# Minibinder edits against a Desulfomicrobiaceae oxidase-like protein

The binder covered a largely helical patch, edged by loops and a short piece of strand, on a pyridoxamine 5'-phosphate oxidase putative domain-containing protein from Desulfomicrobiaceae. All structures and binding effects here were computed and would need confirming by experiment.

Target sequence, possibly a single domain: MSDFVDTDVRTRALALMGAERSAVLALCHEGRPRCFQMAVALEAEGRRVYLATSQDSSKYSMLLACPWVCLFFSTARNRDSDPQHAATLEVQGVIEPVAGAHKLQARQLLVARHGALEQFLCNPGTRILAVRMTRLVLTERFQQVAVLDVDS

Starting binder, 71 residues: SSEEREERLEKAREEIRRLAREVVEEHPGGGADEWMEAFLEKLDDQFSEDELDDEVWAIAFKAFREMLRSA

Structure prediction before any mutation:
């Protein structure tokens, strides 16, 4: 029973991540929260979310110092009905480097979702990172909350 | 050194462009997924893991995008 429920939650969470082009990246810097809107792309296997940043950006240095992060996805569109109808997904995870051939795959996935980022993604100083998902918290209409711990 | 780095990157750029041309010739009418798979195989055959650092991967991605636009 729980395995069936976990697969159902995972399926809906992955669908939300596949539909939403961006997410808010939440990170901790010197004990304080920081948030950034990020272009993201879901890995084909559904275990990681890719993102890109400049090696010179403040985000990059903060992530090197503390790799525990959260990605927040929302279907809300600034409508009065959103509190009752929008879904949200909190993806808890750890920033990891992207290894080998996955660096090409991640860039291609990011460009496919975000055509305007192609020049940025071609820059040698652009770093590709992954969020390895550890816990998913899905909140759907009627304030129904489902939590999935993601095994490594 | 900076000069050694730029020379290495220029050599990688030339070789990667050659590999991209080979993929297009060997897989005419291929889609992005088919070309990506073939291109990755050639990169793995031609470069060691140490040679495929972040800078070389960015070059590879640029070349991959160029081959898609030229198709």
């Amino acid at each position: 029973m729980s395995d069936f429920v976990d697969t159902d939650v995972r399926t809906r969470a992955l669908a939300l991540m596949g539909a939403e082009r961006s997410a808010v990246l939440a990170l901790c810097h010197e004990g304080r929260p920081r948030c950034f809107q990020m272009a993201v792309a879901l890995e084909a296997e559904g275990r990681r979310v890719y993102l890109a940043t400049s090696q010179d950006s403040s985000k990059y240095s903060m992530l090197l110092a503390c790799p525990w992060v959260c990605l927040f996805f929302s279907t809300a569109r600034n409508r009065d009905s959103d509190p009752q109808h929008a879904a949200t997904l909190e993806v808890q995870g750890v920033i990891e480097p992207v290894a080998g051939a996955h660096k090409l795959q991640a860039r291609q996935l990011l460009v496919a979702r975000h055509g305007a980022l192609e020049q940025f993604l071609c820059n040698p100083g652009t770093r590709i990172l992954a969020v390895r998902m550890t816990r998913l918290v899905l909140t759907e209409r009627f304030q129904q909350v489902a939590v999935l711990d993601v095994d490594s | 050194s900076s000069e050694e780095r730029e020379e290495r990157l220029e050599k990688a750029r030339e070789e990667i462009r050659r590999l991209a041309r080979e993929v297009v010739e060997e897989h005419p009418g291929g889609g992005a997924d088919e070309w990506m798979e073939a291109f990755l195989e050639k990169l793995d055959d031609q470069f060691s893991e140490d040679e495929l650092d972040d800078e070389v991967w960015a070059i590879a991605f640029k070349a991959f995008r160029e081959m898609l636009r030229s198709a």

The binder's second and third helices lay across the target's Leu104 and Gln108, with the target's charged Lys103, Glu118 and Arg127 nearby. Each step edited the parent, meaning the best design up to that point, and was compared with it.

## 1. F64I

Predicted binding for F64I was weaker than for the parent. The binder's Phe64, in helix 3, had rested against the target's Gln108. With isoleucine, no reliable pose emerged, suggesting that a smaller, branched side chain could not stand in for the ring.

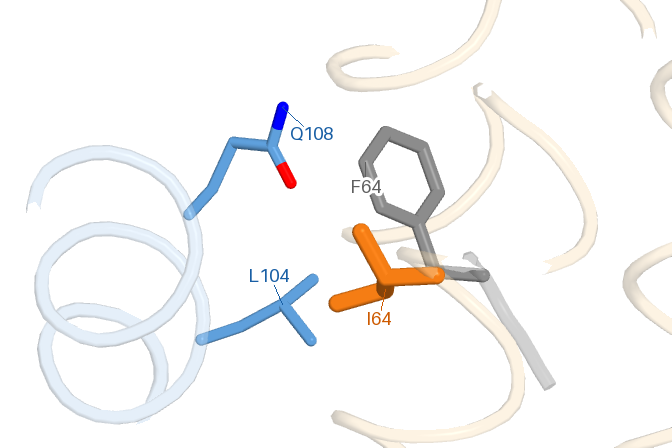
F64I laid onto the parent's pose near target Leu104 and Gln108, with the old side chain gray, the new one orange and target residues blue. Only one of the repeated predictions is pictured each time, with dashes for its possible hydrogen bonds; the text follows the consensus of the predictions, so the two can differ.

## 2. F61M

F61M brought a steep decline in modelled binding. The binder's Phe61, also in helix 3, had nestled among the target's Arg107, Gln108, Val111, Leu121 and Cys122. Methionine is hydrophobic too, but flexible and without a broad face, which may explain why the complex could not be placed with confidence.

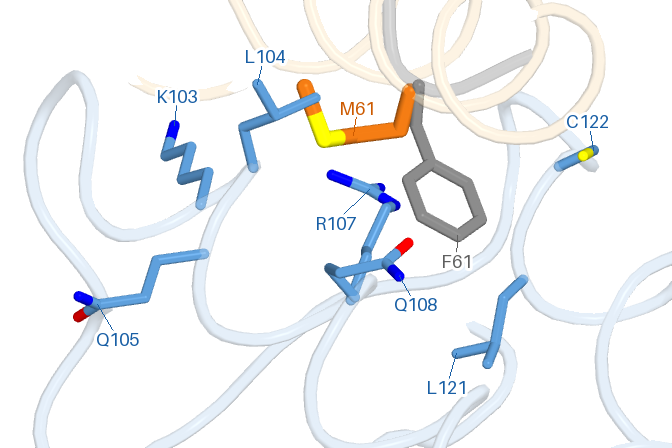
F61M overlaid on the parent's pose, with target residues including Arg107, Gln108, Leu121 and Cys122.

## 3. E41A

For E41A, the computed result was a large gain, and it became the parent. Neither glutamate nor alanine at this helix 2 position made lasting contact with the target. Elsewhere, the binder's Leu40 gained packing against target Gln105, and its Arg65 against target Val111. Alanine favors helices and may have steadied this one, but the contacts alone did not explain so large an effect.

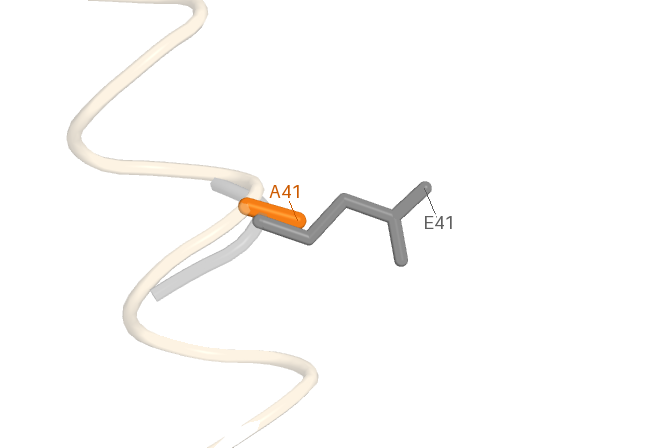
E41A, with no target residue near enough to draw.

## 4. L40Y

The L40Y variant was predicted to bind far more weakly than the parent. The binder's Leu40, in helix 2, had fitted against the target's Ala101, Leu104 and Gln105. Tyrosine left the pose uncertain, perhaps because its long, rigid ring could not fit the same space.

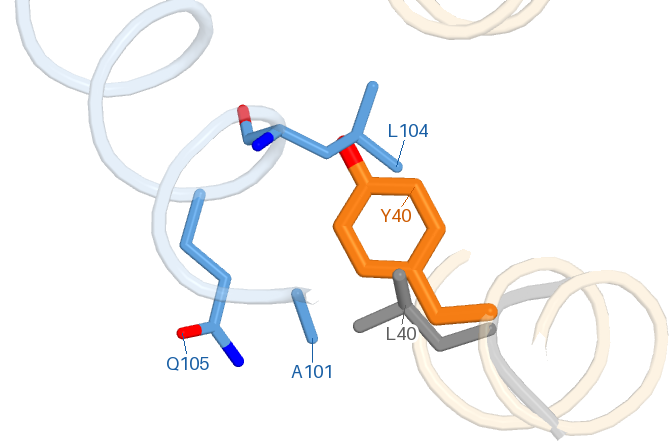
L40Y overlaid on the parent's pose beside target Ala101, Leu104 and Gln105.

## 5. D54Y

With D54Y, modelled binding fell sharply. The binder's Asp54, in helix 3, had formed salt bridges with the target's Lys103 and Arg127. The variant adopted a different pose, where tyrosine lay against target Phe4, Arg12, Ala15, Leu16 and Ala87 and hydrogen-bonded to Glu140 and the Arg12 backbone. Losing the negative charge probably removed an anchor for the original site.

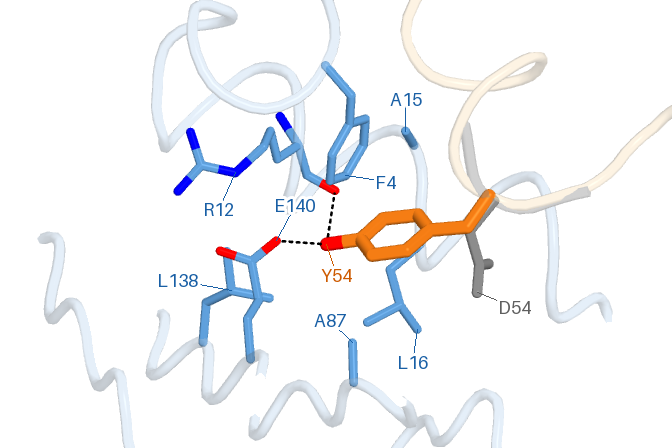
D54Y with the old binder laid onto the new pose, near target residues including Phe4, Arg12, Leu16 and Glu140.

## 6. L40F

L40F meant a large predicted loss in complex formation. Phenylalanine kept the hydrophobic character of the binder's Leu40, yet no dependable pose replaced the packing on target Ala101, Leu104 and Gln105. Tyrosine's hydroxyl was therefore unlikely to have been its only problem; an aromatic ring seemed to fit poorly here.

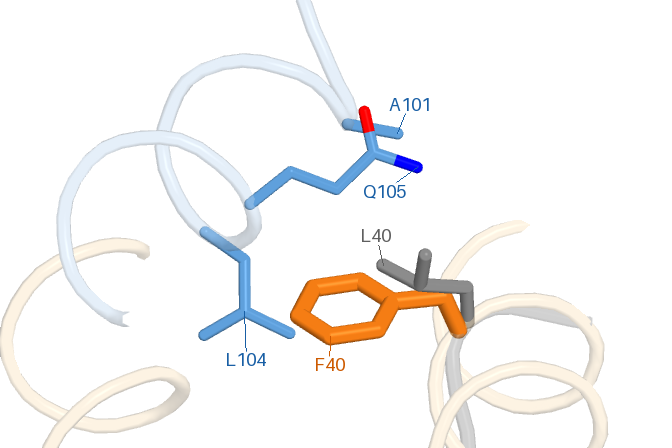
L40F overlaid on the parent's pose next to target Ala101, Leu104 and Gln105.

## 7. F64Q

Computed binding for F64Q was lower than for the parent. Where the binder's phenylalanine had packed on target Gln108, glutamine hydrogen-bonded to it and touched target Leu104. The binder's Asp54 also gained packing on target Lys103. However, binder Met36 and Phe39 lost target Leu104, and binder Leu40 lost target Gln105. The new hydrogen bond apparently did not repay the looser fit of helix 2.

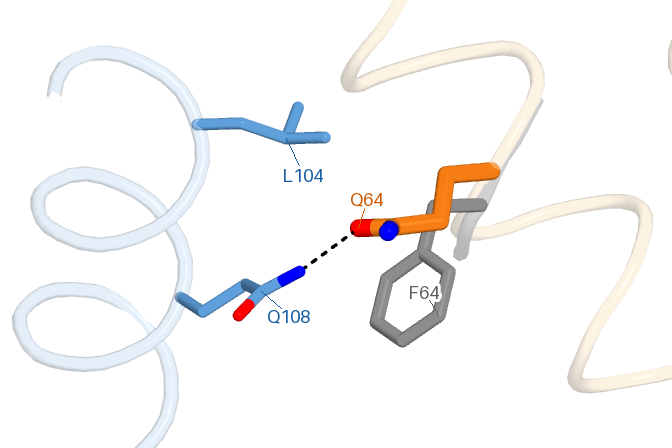
F64Q beside target Leu104 and Gln108.

## 8. F61I

The edit F61I produced a severe drop in predicted binding. In this parent, the binder's Phe61 reached target Leu104 as well as its earlier partners. Isoleucine gave no trustworthy pose. Being shorter and branched near the backbone, it probably could not span the same surface.

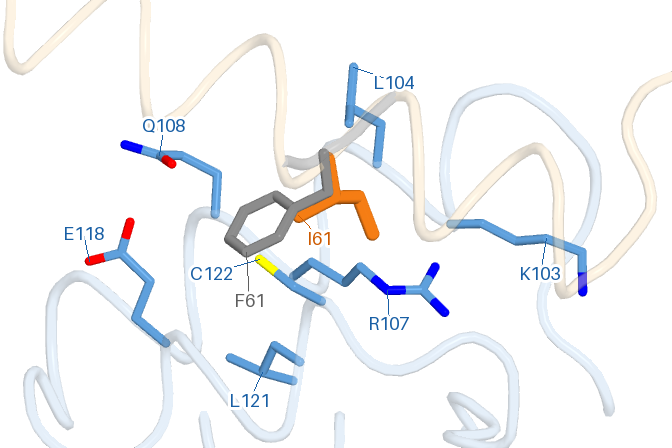
F61I overlaid on the parent's pose, with target residues including Leu104, Arg107, Leu121 and Cys122.

## 9. E55D

The modelled consequence of E55D was a gain, and it was carried forward alongside E41A. The binder's Glu55, in helix 3, had packed on the target's Pro124. Aspartate kept that contact and added a salt bridge to target Arg127, so the shorter side chain seemed to position the same charge better. The binder's Met36 also picked up target Gln105, while its Phe64 eased away from target Gln108.

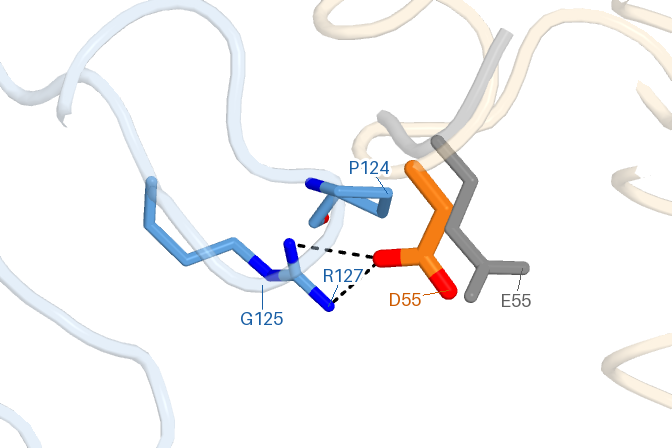
E55D beside target Pro124, Gly125 and Arg127.

## 10. F61L

Expected binding for F61L was far below the parent's. Leucine suits helices well, but the binder no longer settled convincingly on the patch from target Leu104 to Cys122 that its Phe61 had covered. As with methionine and isoleucine, hydrophobicity without the ring appeared insufficient.

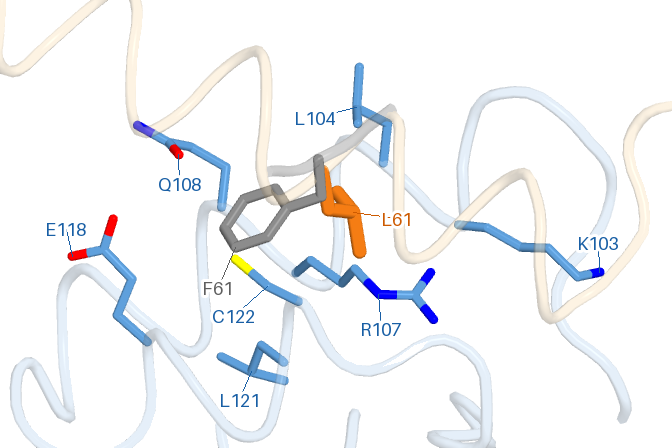
F61L overlaid on the parent's pose, with target residues including Leu104, Gln108, Leu121 and Cys122.

## 11. M36F

After M36F, computed binding declined steeply. The binder's Met36, in helix 2, had lain along the target's Leu104, Gln105 and Gln108. With phenylalanine the pose was unresolved, possibly because a rigid ring could not follow that surface as a flexible chain could.

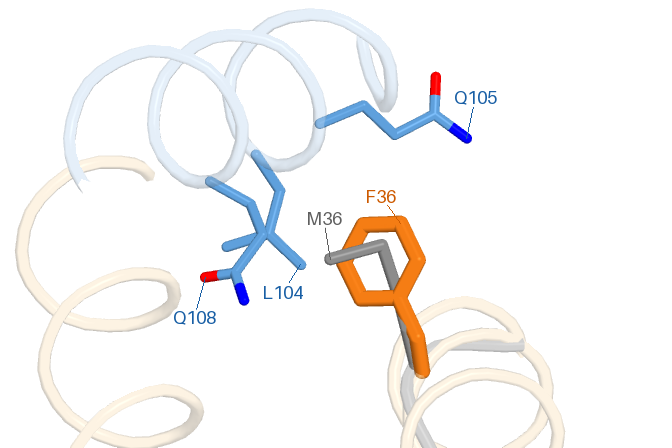
M36F overlaid on the parent's pose beside target Leu104, Gln105 and Gln108.

## 12. E49D

E49D came with a large predicted loss. This binder loop position had no persistent target contact with either side chain, and the charge was unchanged. The contacts offered no explanation, though a shorter side chain might have altered the loop leading into helix 3.

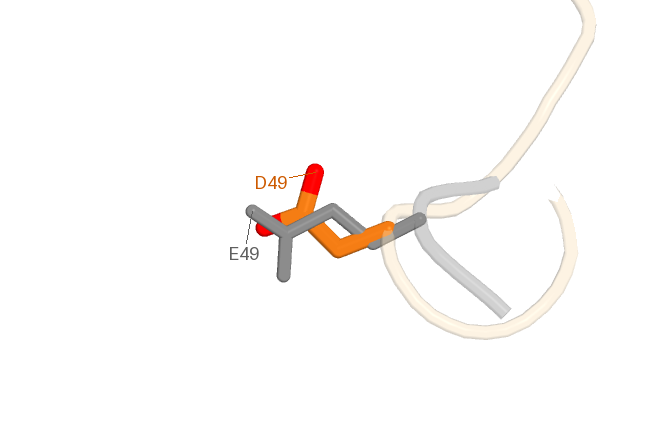
E49D, with no target residue within drawing range.

## 13. L40K

Modelled binding for L40K was much weaker than for the parent. The binder's Leu40 had been resting on target Ala101 and Leu104, and lysine yielded no reliable pose. A charged group probably suited these nonpolar partners poorly. Together with the aromatic variants, this suggested a need for both compact shape and hydrophobicity.

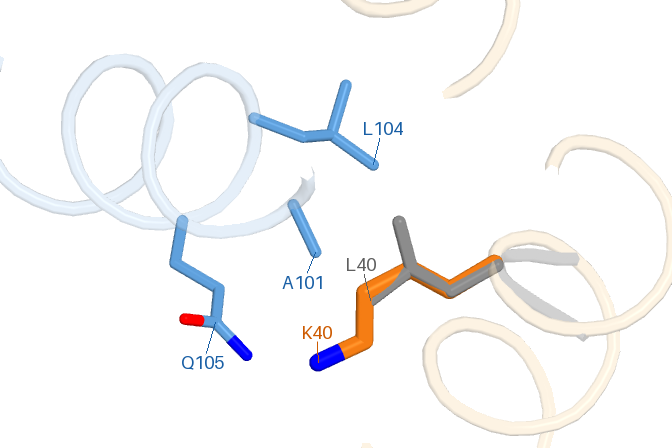
L40K overlaid on the parent's pose near target Ala101, Leu104 and Gln105.

## 14. M36A

M36A led to a decline in predicted binding. The binder shifted to another pose, with its Ala36 against the target's Leu64 and Ala65 instead of Leu104, Gln105 and Gln108. Alanine was probably too short to hold the original site, so this position seemed to need reach as well as flexibility.

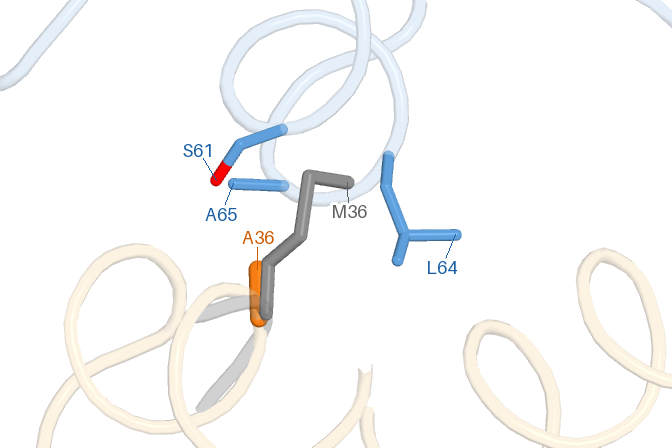
M36A with the old binder laid onto the new pose, near target Ser61, Leu64 and Ala65.

## 15. A60W

For A60W, the computed effect on complex formation was a heavy loss. The binder's Ala60, in helix 3, had only grazed the target's Leu104. Tryptophan left the binder without a well-defined placement, suggesting that there was little room for added bulk.

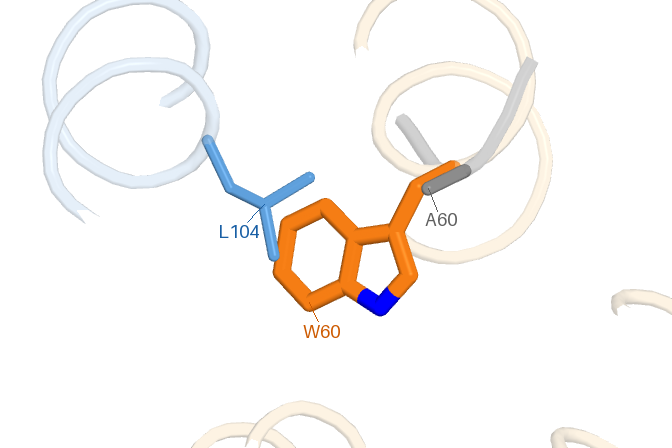
A60W overlaid on the parent's pose beside target Leu104.

## 16. F64M

Predicted binding for F64M was far lower than for the parent. The binder's Phe64 by now made only marginal contact with target Gln108, whereas methionine packed on both Gln108 and Leu104. Yet binder Met36 lost target Leu104 and Gln105, and binder Phe39 lost target Leu104. This echoed F64Q and suggested that the ring mattered mainly by keeping its neighbors in position.

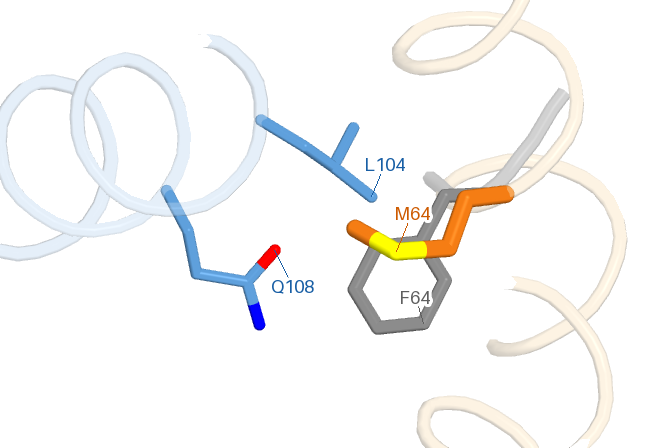
F64M beside target Leu104 and Gln108.

## 17. D54W

With D54W, modelled binding dropped sharply. Tryptophan could not make the salt bridges that the binder's Asp54 had formed with target Lys103 and Arg127, and no credible pose was found. As with tyrosine, lost charge and added bulk could both have contributed.

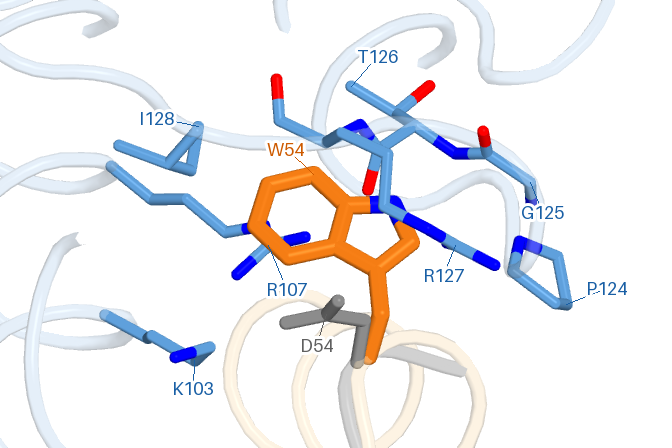
D54W overlaid on the parent's pose, with target residues including Lys103, Arg107 and Arg127.

## 18. F61A

The predicted consequence of F61A was a large loss. The binder stayed at the site, but its Ala61 retained only target Arg107 and Cys122, giving up Leu104, Gln108, Val111 and Leu121. Binder Ala58 gained target Cys122 and binder Phe64 regained target Gln108, while binder Met36 lost target Gln105. These adjustments apparently could not make up for the missing ring.

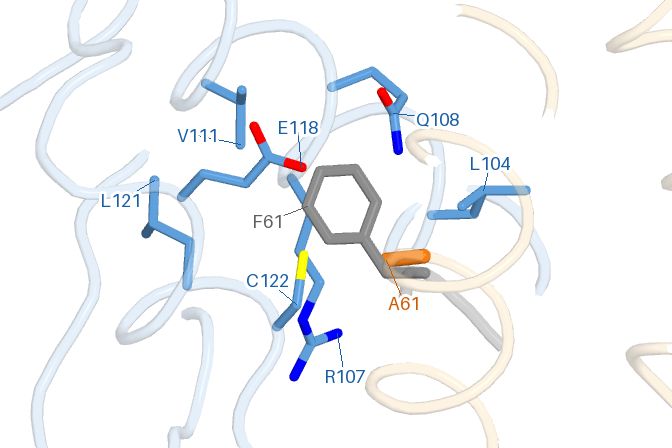
F61A among target residues including Leu104, Arg107, Val111, Leu121 and Cys122.

## The resulting design

The best design overall was E41A/E55D. It was predicted to bind far better than the starting binder, with a confidently modelled interface.

Final binder: SSEEREERLEKAREEIRRLAREVVEEHPGGGADEWMEAFLAKLDDQFSEDELDDDVWAIAFKAFREMLRSA

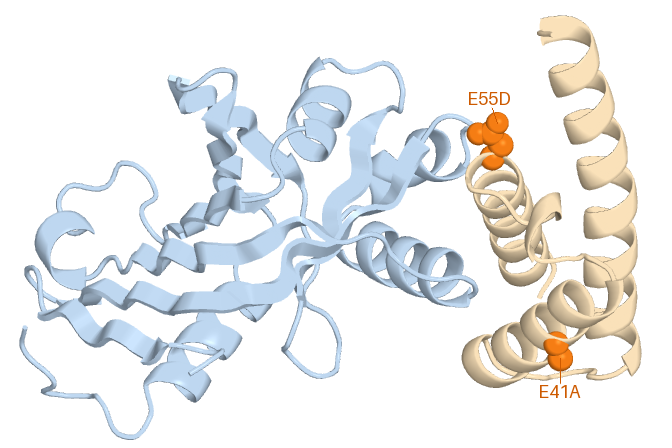
The whole final complex, with the target pale blue, the binder pale orange and the side chains that differ from the start as orange spheres.

## What the target wanted

The predictions favored a closely fitted hydrophobic center. On the binder, that meant an aromatic Phe61 reaching target Val111, Leu121 and Cys122, with a long, flexible Met36 and a compact, nonpolar Leu40 against target Leu104. A small Ala60 and the Phe64 ring seemed to support this arrangement. Binder Phe39 and Trp57 also covered target Leu104, though neither was varied.

Around that center, the models favored complementary charges, with binder Asp54 facing target Lys103 and Arg127, and binder Asp55 facing Arg127. The binder's Arg65 and Arg69 paired with target Glu118, while its Leu9 and Ala58 lay on target Pro124, all untested by edits. Away from the interface, alanine was preferred to glutamate at binder position 41, and glutamate to aspartate at 49.

The predictions argued against placing rings at binder positions 36, 40, 54 or 60, removing them at 61 or 64, cutting 36 back to alanine, or putting lysine at 40. They also cautioned against judging an edit by its own new contacts when neighboring residues lost theirs.